Engineer: This target gives a binder a mixed surface to work with. A greasy pocket lined with tryptophan, leucine and proline sits close to an arginine, an exposed tryptophan, two acidic side chains and a few lysines. One small patch therefore asks for oil, charge and hydrogen bonds at once. The target is a DUF2911 domain-containing protein from Flammeovirgaceae, and the binder is a nanobody. Residues are numbered straight along each chain.

Target sequence: MSKFRNHFTGILIISILIIQSSCQKASPSQSLSETINGVTVKIDYHSPSVKGRDVWGSLVPYNEVWRTGANEATTFEVDQLVLVNGKKLPAGKYALFTIPGENNWEVIFNQNWDQWGKYDYDKAKDQLRIKVSSQTGQTFTEQMTFEITKDGTITFKWEALSLQFEVKPAH

Starting nanobody, our first parent sequence: QVQLVESGGGLVQAGGSLRLSCAASGFTIEGYIVAWYRQAPGKEREWVAAINDEEGATKYADSVKGRFTISRDNAKNTVYLQMNSLKPEDTAVYYCYVDDIPEYWGQGTQVTVSA

The two are predicted to dock like this:
């Protein structure tokens, strides 16, 4: 519907139009799907922006479980048994939680993927935890982003941080 | 610039009804989960209800099920909480909440239910 911050006196109506303050979604939803050697991997998340804030250790505290995004928990779905950094993850849909650290993160695949409206992390439902190293000083990424390559690399980047893990068919 | 403003609170007798509104500005609520929380004096803030835009599903705390109804009007960028059969234990400041980074909270609206 509407957009834009300002207009001149001559909006000139040229027709007339408009406008108007703009509204933007705070953290838009994103959906990724890729096929990795016959396995379908799907990630759904809400993508927050930095907006000039301190993110790591501030907006997103270290050593606390995080739903890895805004709004609903990020979900990770595979249609077959896979290896995630060499460890088995059964076919299914999972909430993808993380525990940020200064240099090392935990990535958690939790069976309670349908978490919305009320946010409760239940460690007893963890299917898999992996440790990954984070890299800092990377190219700045304003909106939090996941990427999936066809060879099975999953990359997470936000602000100046990135981390990666690998997904392969179990066979 | 992002703002959530609650309204509709007030004093009401037990058994009565109130309708709260949460108007958002500076962003659109479409596609987001919106929730209501409440905080009674001397207690922790507690979740009351939530509504999902994707499937129109709603969730409620057990203490309010059957009495409260959450709804949304995306065209008005507003979420509502219809509160029926109010009890004194429903007395609290009610907050609108959108779970984002950072979390967006409203300023709160007082609901007081007298015997």
């Amino acid at each position: 519907m509407s957009k834009f911050r300002n207009h001149f006196t001559g909006i000139l109506i040229i027709s007339i139009l408009i406008i108007q303050s703009s509204c933007q979604k705070a953290s838009p939803s994103q959906s990724l799907s890729e096929t990795i050697n016959g396995v379908t991997v799907k990630i759904d998340y809400h993508s927050p922006s930095v907006k000039g804030r301190d993110v790591w250790g501030s907006l997103v505290p270290y050593n606390e479980v995080w739903r890895t995004g805004a709004n609903e928990a990020t979900t990770f779905e595979v249609d077959q048994l896979v290896l995630v950094n060499g460890k088995k993850l059964p076919a299914g849909k999972y909430a993808l939680f993380t525990i940020p650290g200064e240099n090392n993160w935990e990535v958690i695949f939790n069976q309670n993927w349908d978490q919305w409206g009320k946010y409760d992390y239940d460690k007893a439902k963890d299917q898999l935890r992996i440790k990954v190293s984070s890299q800092t000083g990377q190219t700045f990424t304003e909106q939090m982003t996941f990427e999936i390559t066809k060879d099975g690399t999953i990359t997470f980047k936000w602000e100046a941080l990135s981390l990666q893990f690998e997904v392969k068919p179990a066979h | 610039q992002v703002q959530l403003v609650e309204s509709g609170g007030g004093l009401v007798q037990a058994g009565g009804s109130l309708r709260l509104s949460c108007a958002a500005s500076g962003f659109t609520i479409e596609g987001y989960i919106v929730a209501w929380y409440r905080q009674a004096p001397g207690k922790e803030r507690e979740w009351v209800a939530a509504i999902n835009d994707e499937e129109g599903a709603t969730k409620y705390a057990d203490s309010v099920k059957g009495r409260f109804t959450i709804s949304r009007d995306n065209a008005k960028n507003t979420v509502y909480l219809q509160m029926n059969s109010l009890k004194p234990e429903d007395t609290a400041v009610y907050y609108c909440y959108v779970d984002d980074i950072p979390e967006y909270w409203g300023q709160g609206t007082q609901v007081t239910v007298s015997a």

How does the parent sit on it?

Analyst: Mostly through its three binding loops, the CDRs. In CDR3, I101 fills the greasy pocket formed by the target's P48, L59, W66, A70 and W158, while D99 pairs with the target's R67 and D100 bonds to S27. In CDR1, I33 lies against the target's N71, E72 and W116. In CDR2, A50, N52, A57 and K59 line up along W116, and E54 sits near E72, like charge facing like. Every structure and binding effect we discuss is a computed estimate that only experiments could confirm.

Engineer: Start in CDR2. A50 is a small residue resting on the target's W116 and G117. What's the binding outcome of A50I?

Analyst: A predicted reduction, so the parent sequence stays as it is. The model can't place I50 reliably, which leaves no new contacts to read. Isoleucine is much bulkier than alanine, and there may be no room for it against W116 and G117.

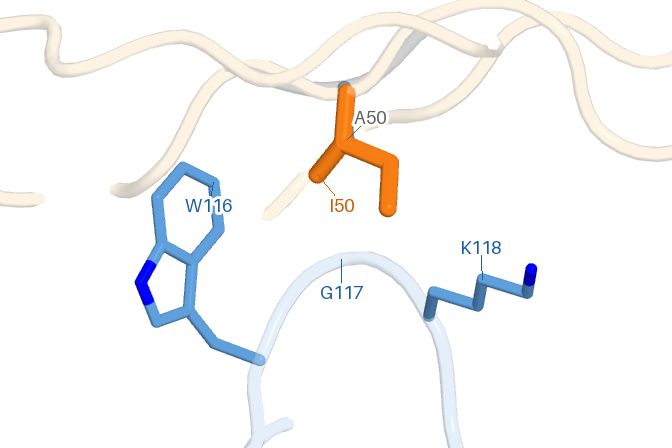
Nanobody mutation A50I laid onto the parent's pose, with the old side chain in gray, the new one in orange and the target's W116, G117 and K118 in blue. The close-ups each come from a single predicted structure, whose polar contacts are dashed; the text counts only contacts that most of the models share.

Engineer: Now CDR3. D100 hydrogen-bonds to the target's S27 and rests on A70. Is this binder improved by D100G?

Analyst: It appears not; binding is predicted to worsen, and D100 stays. G100 has no dependable position in the model. Glycine has no side chain, so it can't replace the aspartate's bond to S27, which probably matters here.

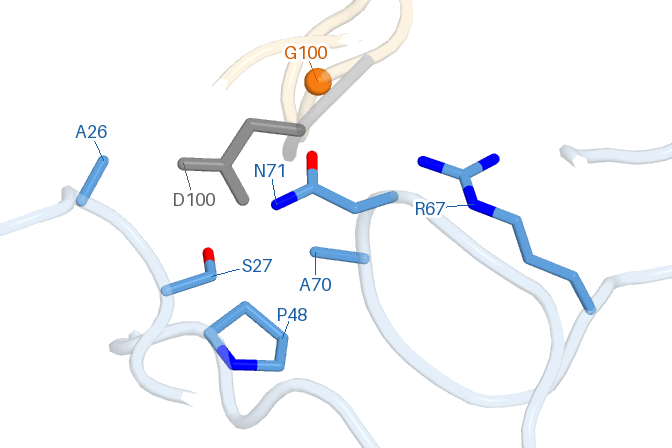
Nanobody mutation D100G, shown with the target's A26, S27, P48, R67, A70 and N71.

Engineer: Next, a triple variant: F27I, D99E and I101N. F27, in CDR1, only grazes the target's C23 and Q24. D99 forms a salt bridge with R67 and bonds to N71 through the backbone. I101 fills the greasy pocket and also bonds to R53 through its backbone. Would you keep it or drop it?

Analyst: Drop it; predicted binding suffers. None of the three new residues settles into a trustworthy placement. Putting a polar asparagine into a greasy pocket is a plausible problem, but the mutations came together, so the loss can't be pinned on any one of them.

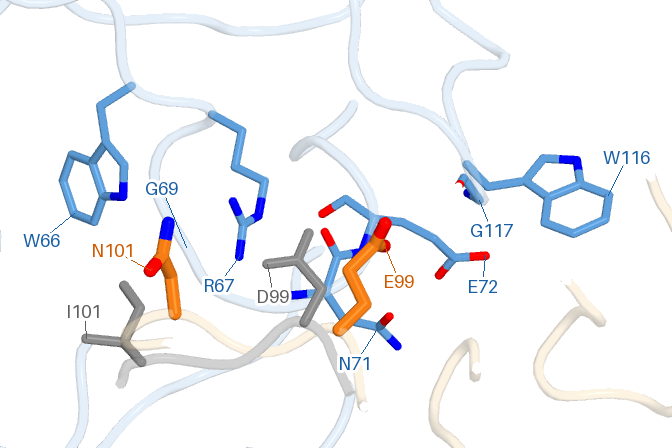
Nanobody mutations I101N and D99E laid onto the parent's pose, with the target's W66, R67, G69, N71, E72, W116 and G117.

Engineer: Back to CDR1. I33 bonds to the target's N71 through its backbone and lies against N71, E72 and W116. Give me a call on I33V: keep, cut, or indifferent?

Analyst: Keep; binding is predicted to improve, and V33 joins the parent sequence. Oddly, V33 makes the same contacts I33 did. Nearby, G31 gains a backbone bond to N71 and P102 now touches L59. Those are modest changes, and the contacts don't really explain the gain.

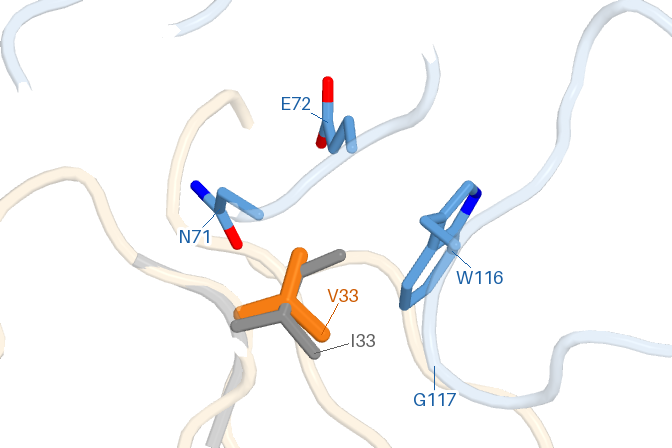
Nanobody mutation I33V, shown with the target's N71, E72, W116 and G117.

Engineer: E54, in CDR2, has no steady contact and sits near the target's acidic E72. Tell me what E54R does to affinity for the target.

Analyst: It raises it, by prediction, so R54 is carried forward. The new arginine forms salt bridges with the target's E72 and D114. The likely reason is charge: a positive side chain now faces two negative ones. The gain comes even though W47, in the framework, lets go of G117.

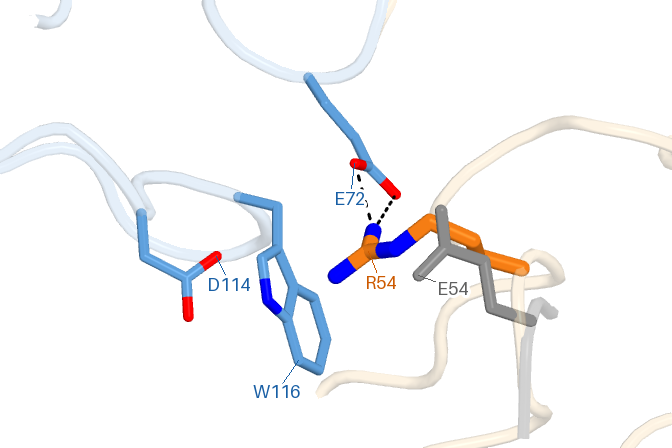
Nanobody mutation E54R, shown with the target's E72, D114 and W116.

Engineer: G31, in CDR1, now bonds to the target's N71 through its backbone. What's the binding outcome of G31A?

Analyst: A large predicted reduction, so G31 stays. The model gives A31 no clear placement. Alanine adds only a methyl group, but even that may be too much where the loop runs this close to the target.

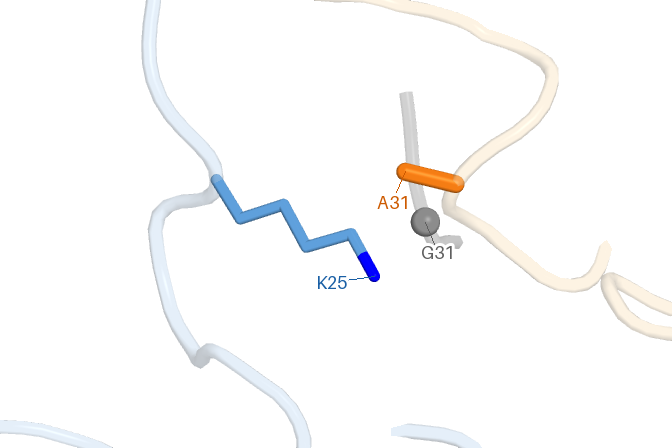
Nanobody mutation G31A, shown with the target's K25.

Engineer: Another triple: Y32L, V33W and I101L. Y32 touches the target's A26 and bonds to the backbone of S27. V33 covers N71, E72 and W116, and I101 sits in the greasy pocket. Is this binder improved by the set?

Analyst: It appears so, by prediction, and all three enter the parent sequence. W33 keeps V33's contacts and extends onto G117. L32 gives up the bond to S27 but touches A26 and N71. L101 stays in the pocket, now against P48, L59, A70 and W158. The broad aromatic surface of W33 is a reasonable guess at what helps, though the three can't be separated.

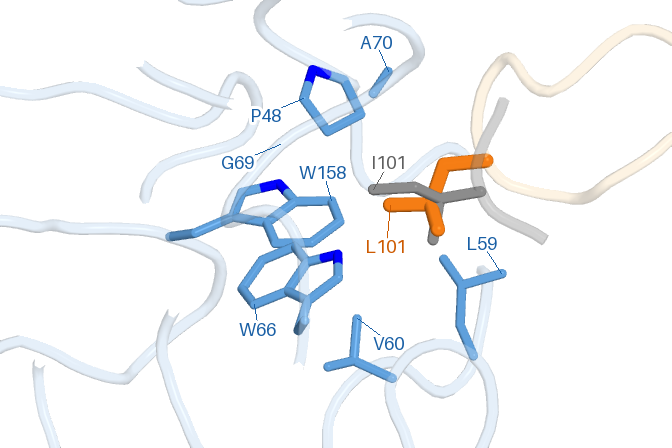
Nanobody mutation I101L, shown with the target's P48, L59, V60, W66, G69, A70 and W158.

Engineer: D100 again. In this parent it touches the target's A26 and S27, bonding to both the side chain and the backbone of S27. Would you keep the D100W variant or drop it?

Analyst: Drop it; predicted binding falls sharply. W100 makes only glancing contact with the target's Q24, K25, K51, R67 and A70, and the bonds to S27 are gone. A large aromatic ring can't stand in for a compact, charged side chain here, it seems.

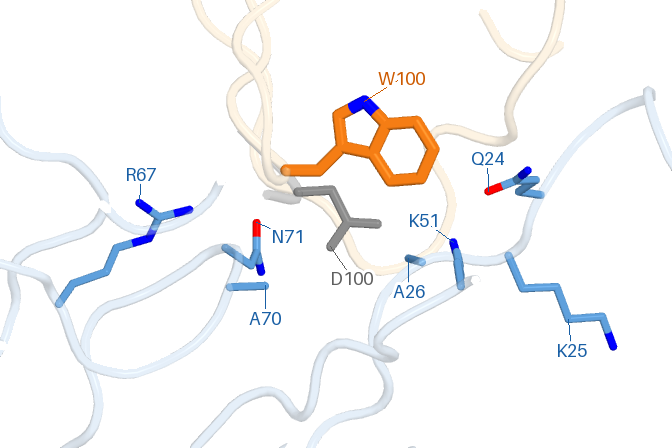
Nanobody mutation D100W, shown with the target's Q24, K25, A26, K51, R67, A70 and N71.

Engineer: P102, at the end of CDR3, rests on the target's L59. Give me a call on P102V: keep, cut, or indifferent?

Analyst: Indifferent; predicted binding is flat, and the parent keeps P102. V102 lightly touches R53 and L59. Next to it, L101 gains W66 but loses A70 and its backbone bond to R53. Both residues are nonpolar and modest in size, which may be why the swap comes out even.

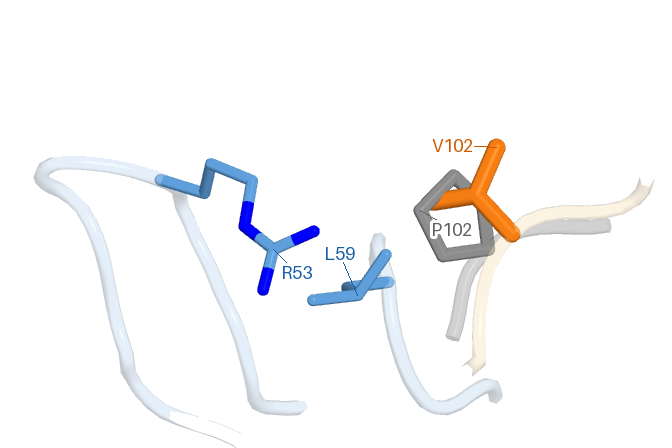
Nanobody mutation P102V, shown with the target's R53 and L59.

Engineer: D99 holds a salt bridge to the target's R67 and bonds to N71 through its backbone. Tell me what D99N does to affinity for the target.

Analyst: It raises it, by prediction, so N99 joins the parent sequence. The salt bridge goes, but N99 hydrogen-bonds to R67 through both side chain and backbone, lies against R67 and Y119, and keeps a backbone bond to N71. W33 also picks up a side-chain bond to N71. Asparagine is neutral but still polar enough to bond with arginine. Why that should beat a salt bridge isn't clear from the contacts.

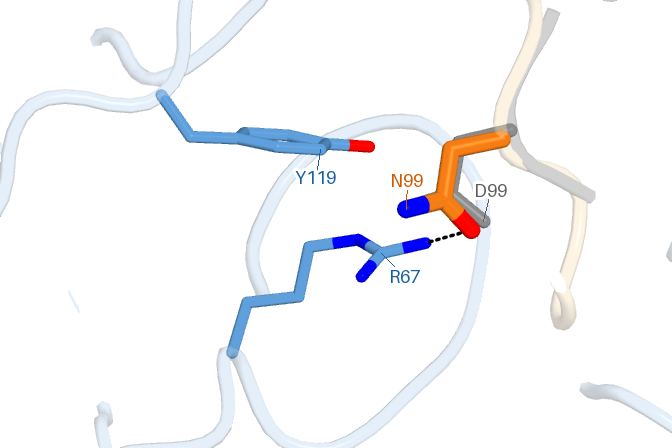
Nanobody mutation D99N, shown with the target's R67 and Y119.

Engineer: D100 still bonds to the target's S27 and touches A26. What's the binding outcome of D100V?

Analyst: A large predicted reduction; D100 stays. V100 keeps only a backbone bond to S27. Valine's side chain is nonpolar and can't form the hydrogen bonds that aspartate's does, which probably accounts for much of the loss.

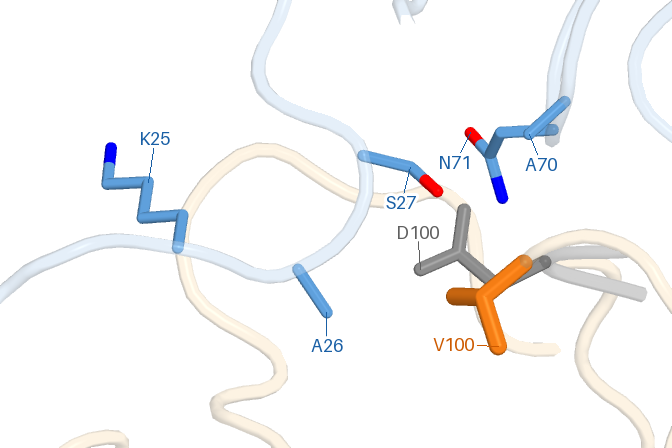
Nanobody mutation D100V, shown with the target's K25, A26, S27, A70 and N71.

Engineer: In CDR2, N52 rests on the target's W116. Leucine is greasier and might like a tryptophan. Is this binder improved by N52L?

Analyst: It appears not; binding is predicted to worsen greatly, and N52 stays. The model finds no convincing position for L52. The swap trades a polar side chain for a greasy one, but N52's contact with W116 doesn't show why that costs so much.

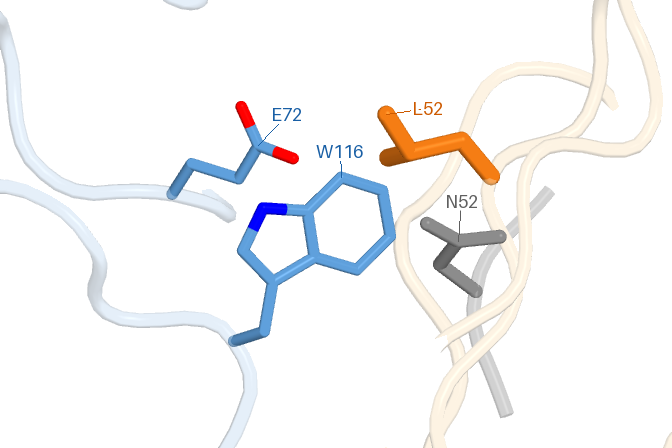
Nanobody mutation N52L, shown with the target's E72 and W116.

Engineer: D100G was tried on the first parent, but the surroundings have changed since. D100 now bonds to the side chain and backbone of the target's S27. Would you keep the D100G variant or drop it this time?

Analyst: Drop it; predicted binding drops heavily, a bigger loss than before. Once more G100 can't be placed with any assurance. As before, the missing side chain, and with it the bonds to S27, is the likeliest reason.

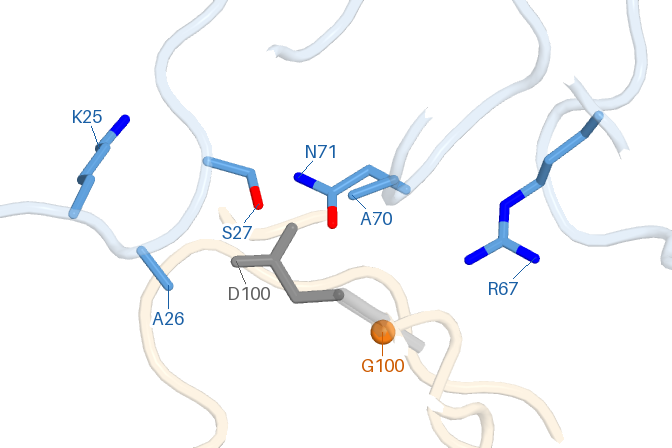
Nanobody mutation D100G in the later parent, shown with the target's K25, A26, S27, R67, A70 and N71.

Engineer: A triple that turns back toward older residues: W33I, R54E and L101I. W33 spans the target's N71, E72, W116, G117 and Y119, R54 pairs with E72, and L101 fills the pocket. Give me a call: keep, cut, or indifferent?

Analyst: Cut; binding is predicted to worsen greatly. The whole nanobody shifts on the target. I33 no longer reaches G117 or Y119, E54 bonds to S29 and H46 instead of pairing with E72, and I101 stays in the pocket but trades W158 for W66. CDR1 also loses its hold on Q24. Losing the aromatic surface and the positive charge may both hurt, but this variant can't say how much each matters.

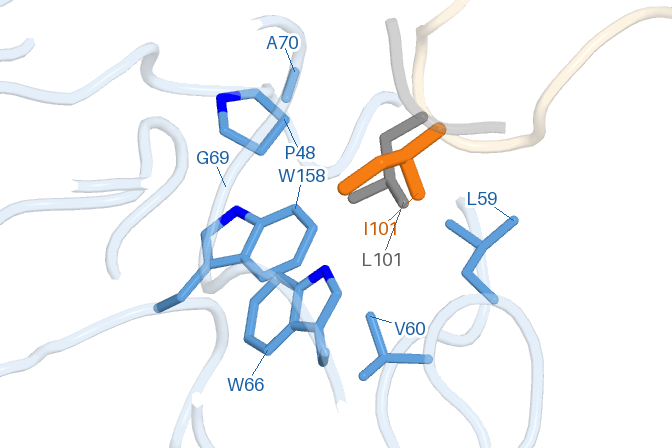
Nanobody mutation L101I, shown with the target's P48, L59, V60, W66, G69, A70 and W158.

Engineer: One more triple: A57G, N99D and D100N. A57, in CDR2, rests on the target's W116, N99 bonds to R67 and N71, and D100 bonds to S27. Tell me what the set does to affinity for the target.

Analyst: It lowers it a great deal, by prediction, so the parent sequence stands. G57 only grazes W116. D99 regains its salt bridge to R67, and N100 keeps a bond to the side chain of S27 but not to its backbone. That weaker grip on S27 may contribute, though the blame can't be divided among the three.

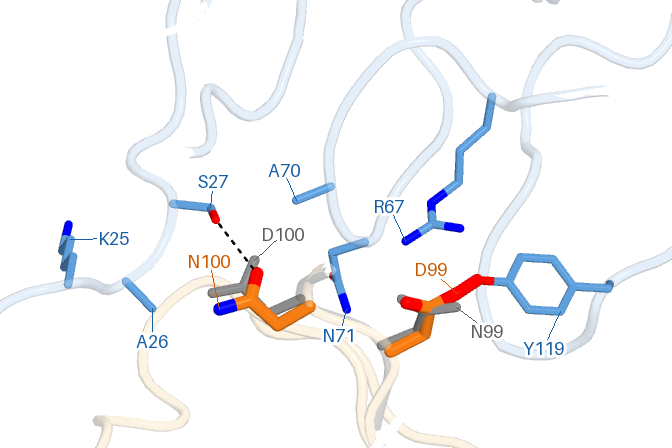
Nanobody mutations N99D and D100N, shown with the target's K25, A26, S27, R67, A70, N71 and Y119.

Engineer: So which design comes out on top?

Analyst: The current parent, which differs from the starting nanobody by Y32L, I33W, E54R, D99N and I101L. It is predicted to bind far better than the start.

Final nanobody: QVQLVESGGGLVQAGGSLRLSCAASGFTIEGLWVAWYRQAPGKEREWVAAINDREGATKYADSVKGRFTISRDNAKNTVYLQMNSLKPEDTAVYYCYVNDLPEYWGQGTQVTVSA

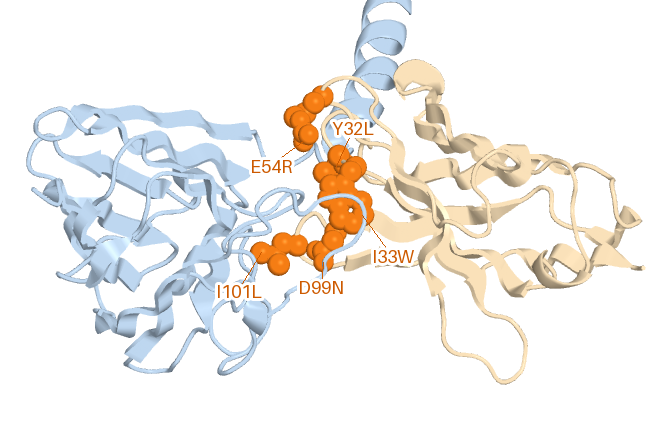
The whole final complex, with the target in pale blue, the nanobody in pale orange and the side chains that differ from the start as orange spheres.

Engineer: What does this target want from a binder?

Analyst: The predictions favor a compact, acidic residue at 100, held against the target's S27. Glycine, valine and tryptophan each fail there alone, and asparagine fails in company. At 99 they favor asparagine over aspartate, bonding to R67.

At 54 they favor a positive charge facing E72 and D114, and an acid there is best avoided. At 33, valine beats isoleucine, and tryptophan does well across N71, W116 and G117, though it arrived with other mutations.

Position 101 sits in the greasy pocket and suits leucine or isoleucine. Which is better stays open, and polar asparagine was tried only within a losing set. L32 also came as part of a group, so its own share is unknown.

Where the loops run close to the target, the advice is to leave things small: glycine at 31 and alanine at 50. Keep asparagine at 52 rather than leucine. Alanine at 57 looks sensible beside W116, but glycine was tested only in company. Position 102 tolerates proline or valine, so it offers little to gain from that swap.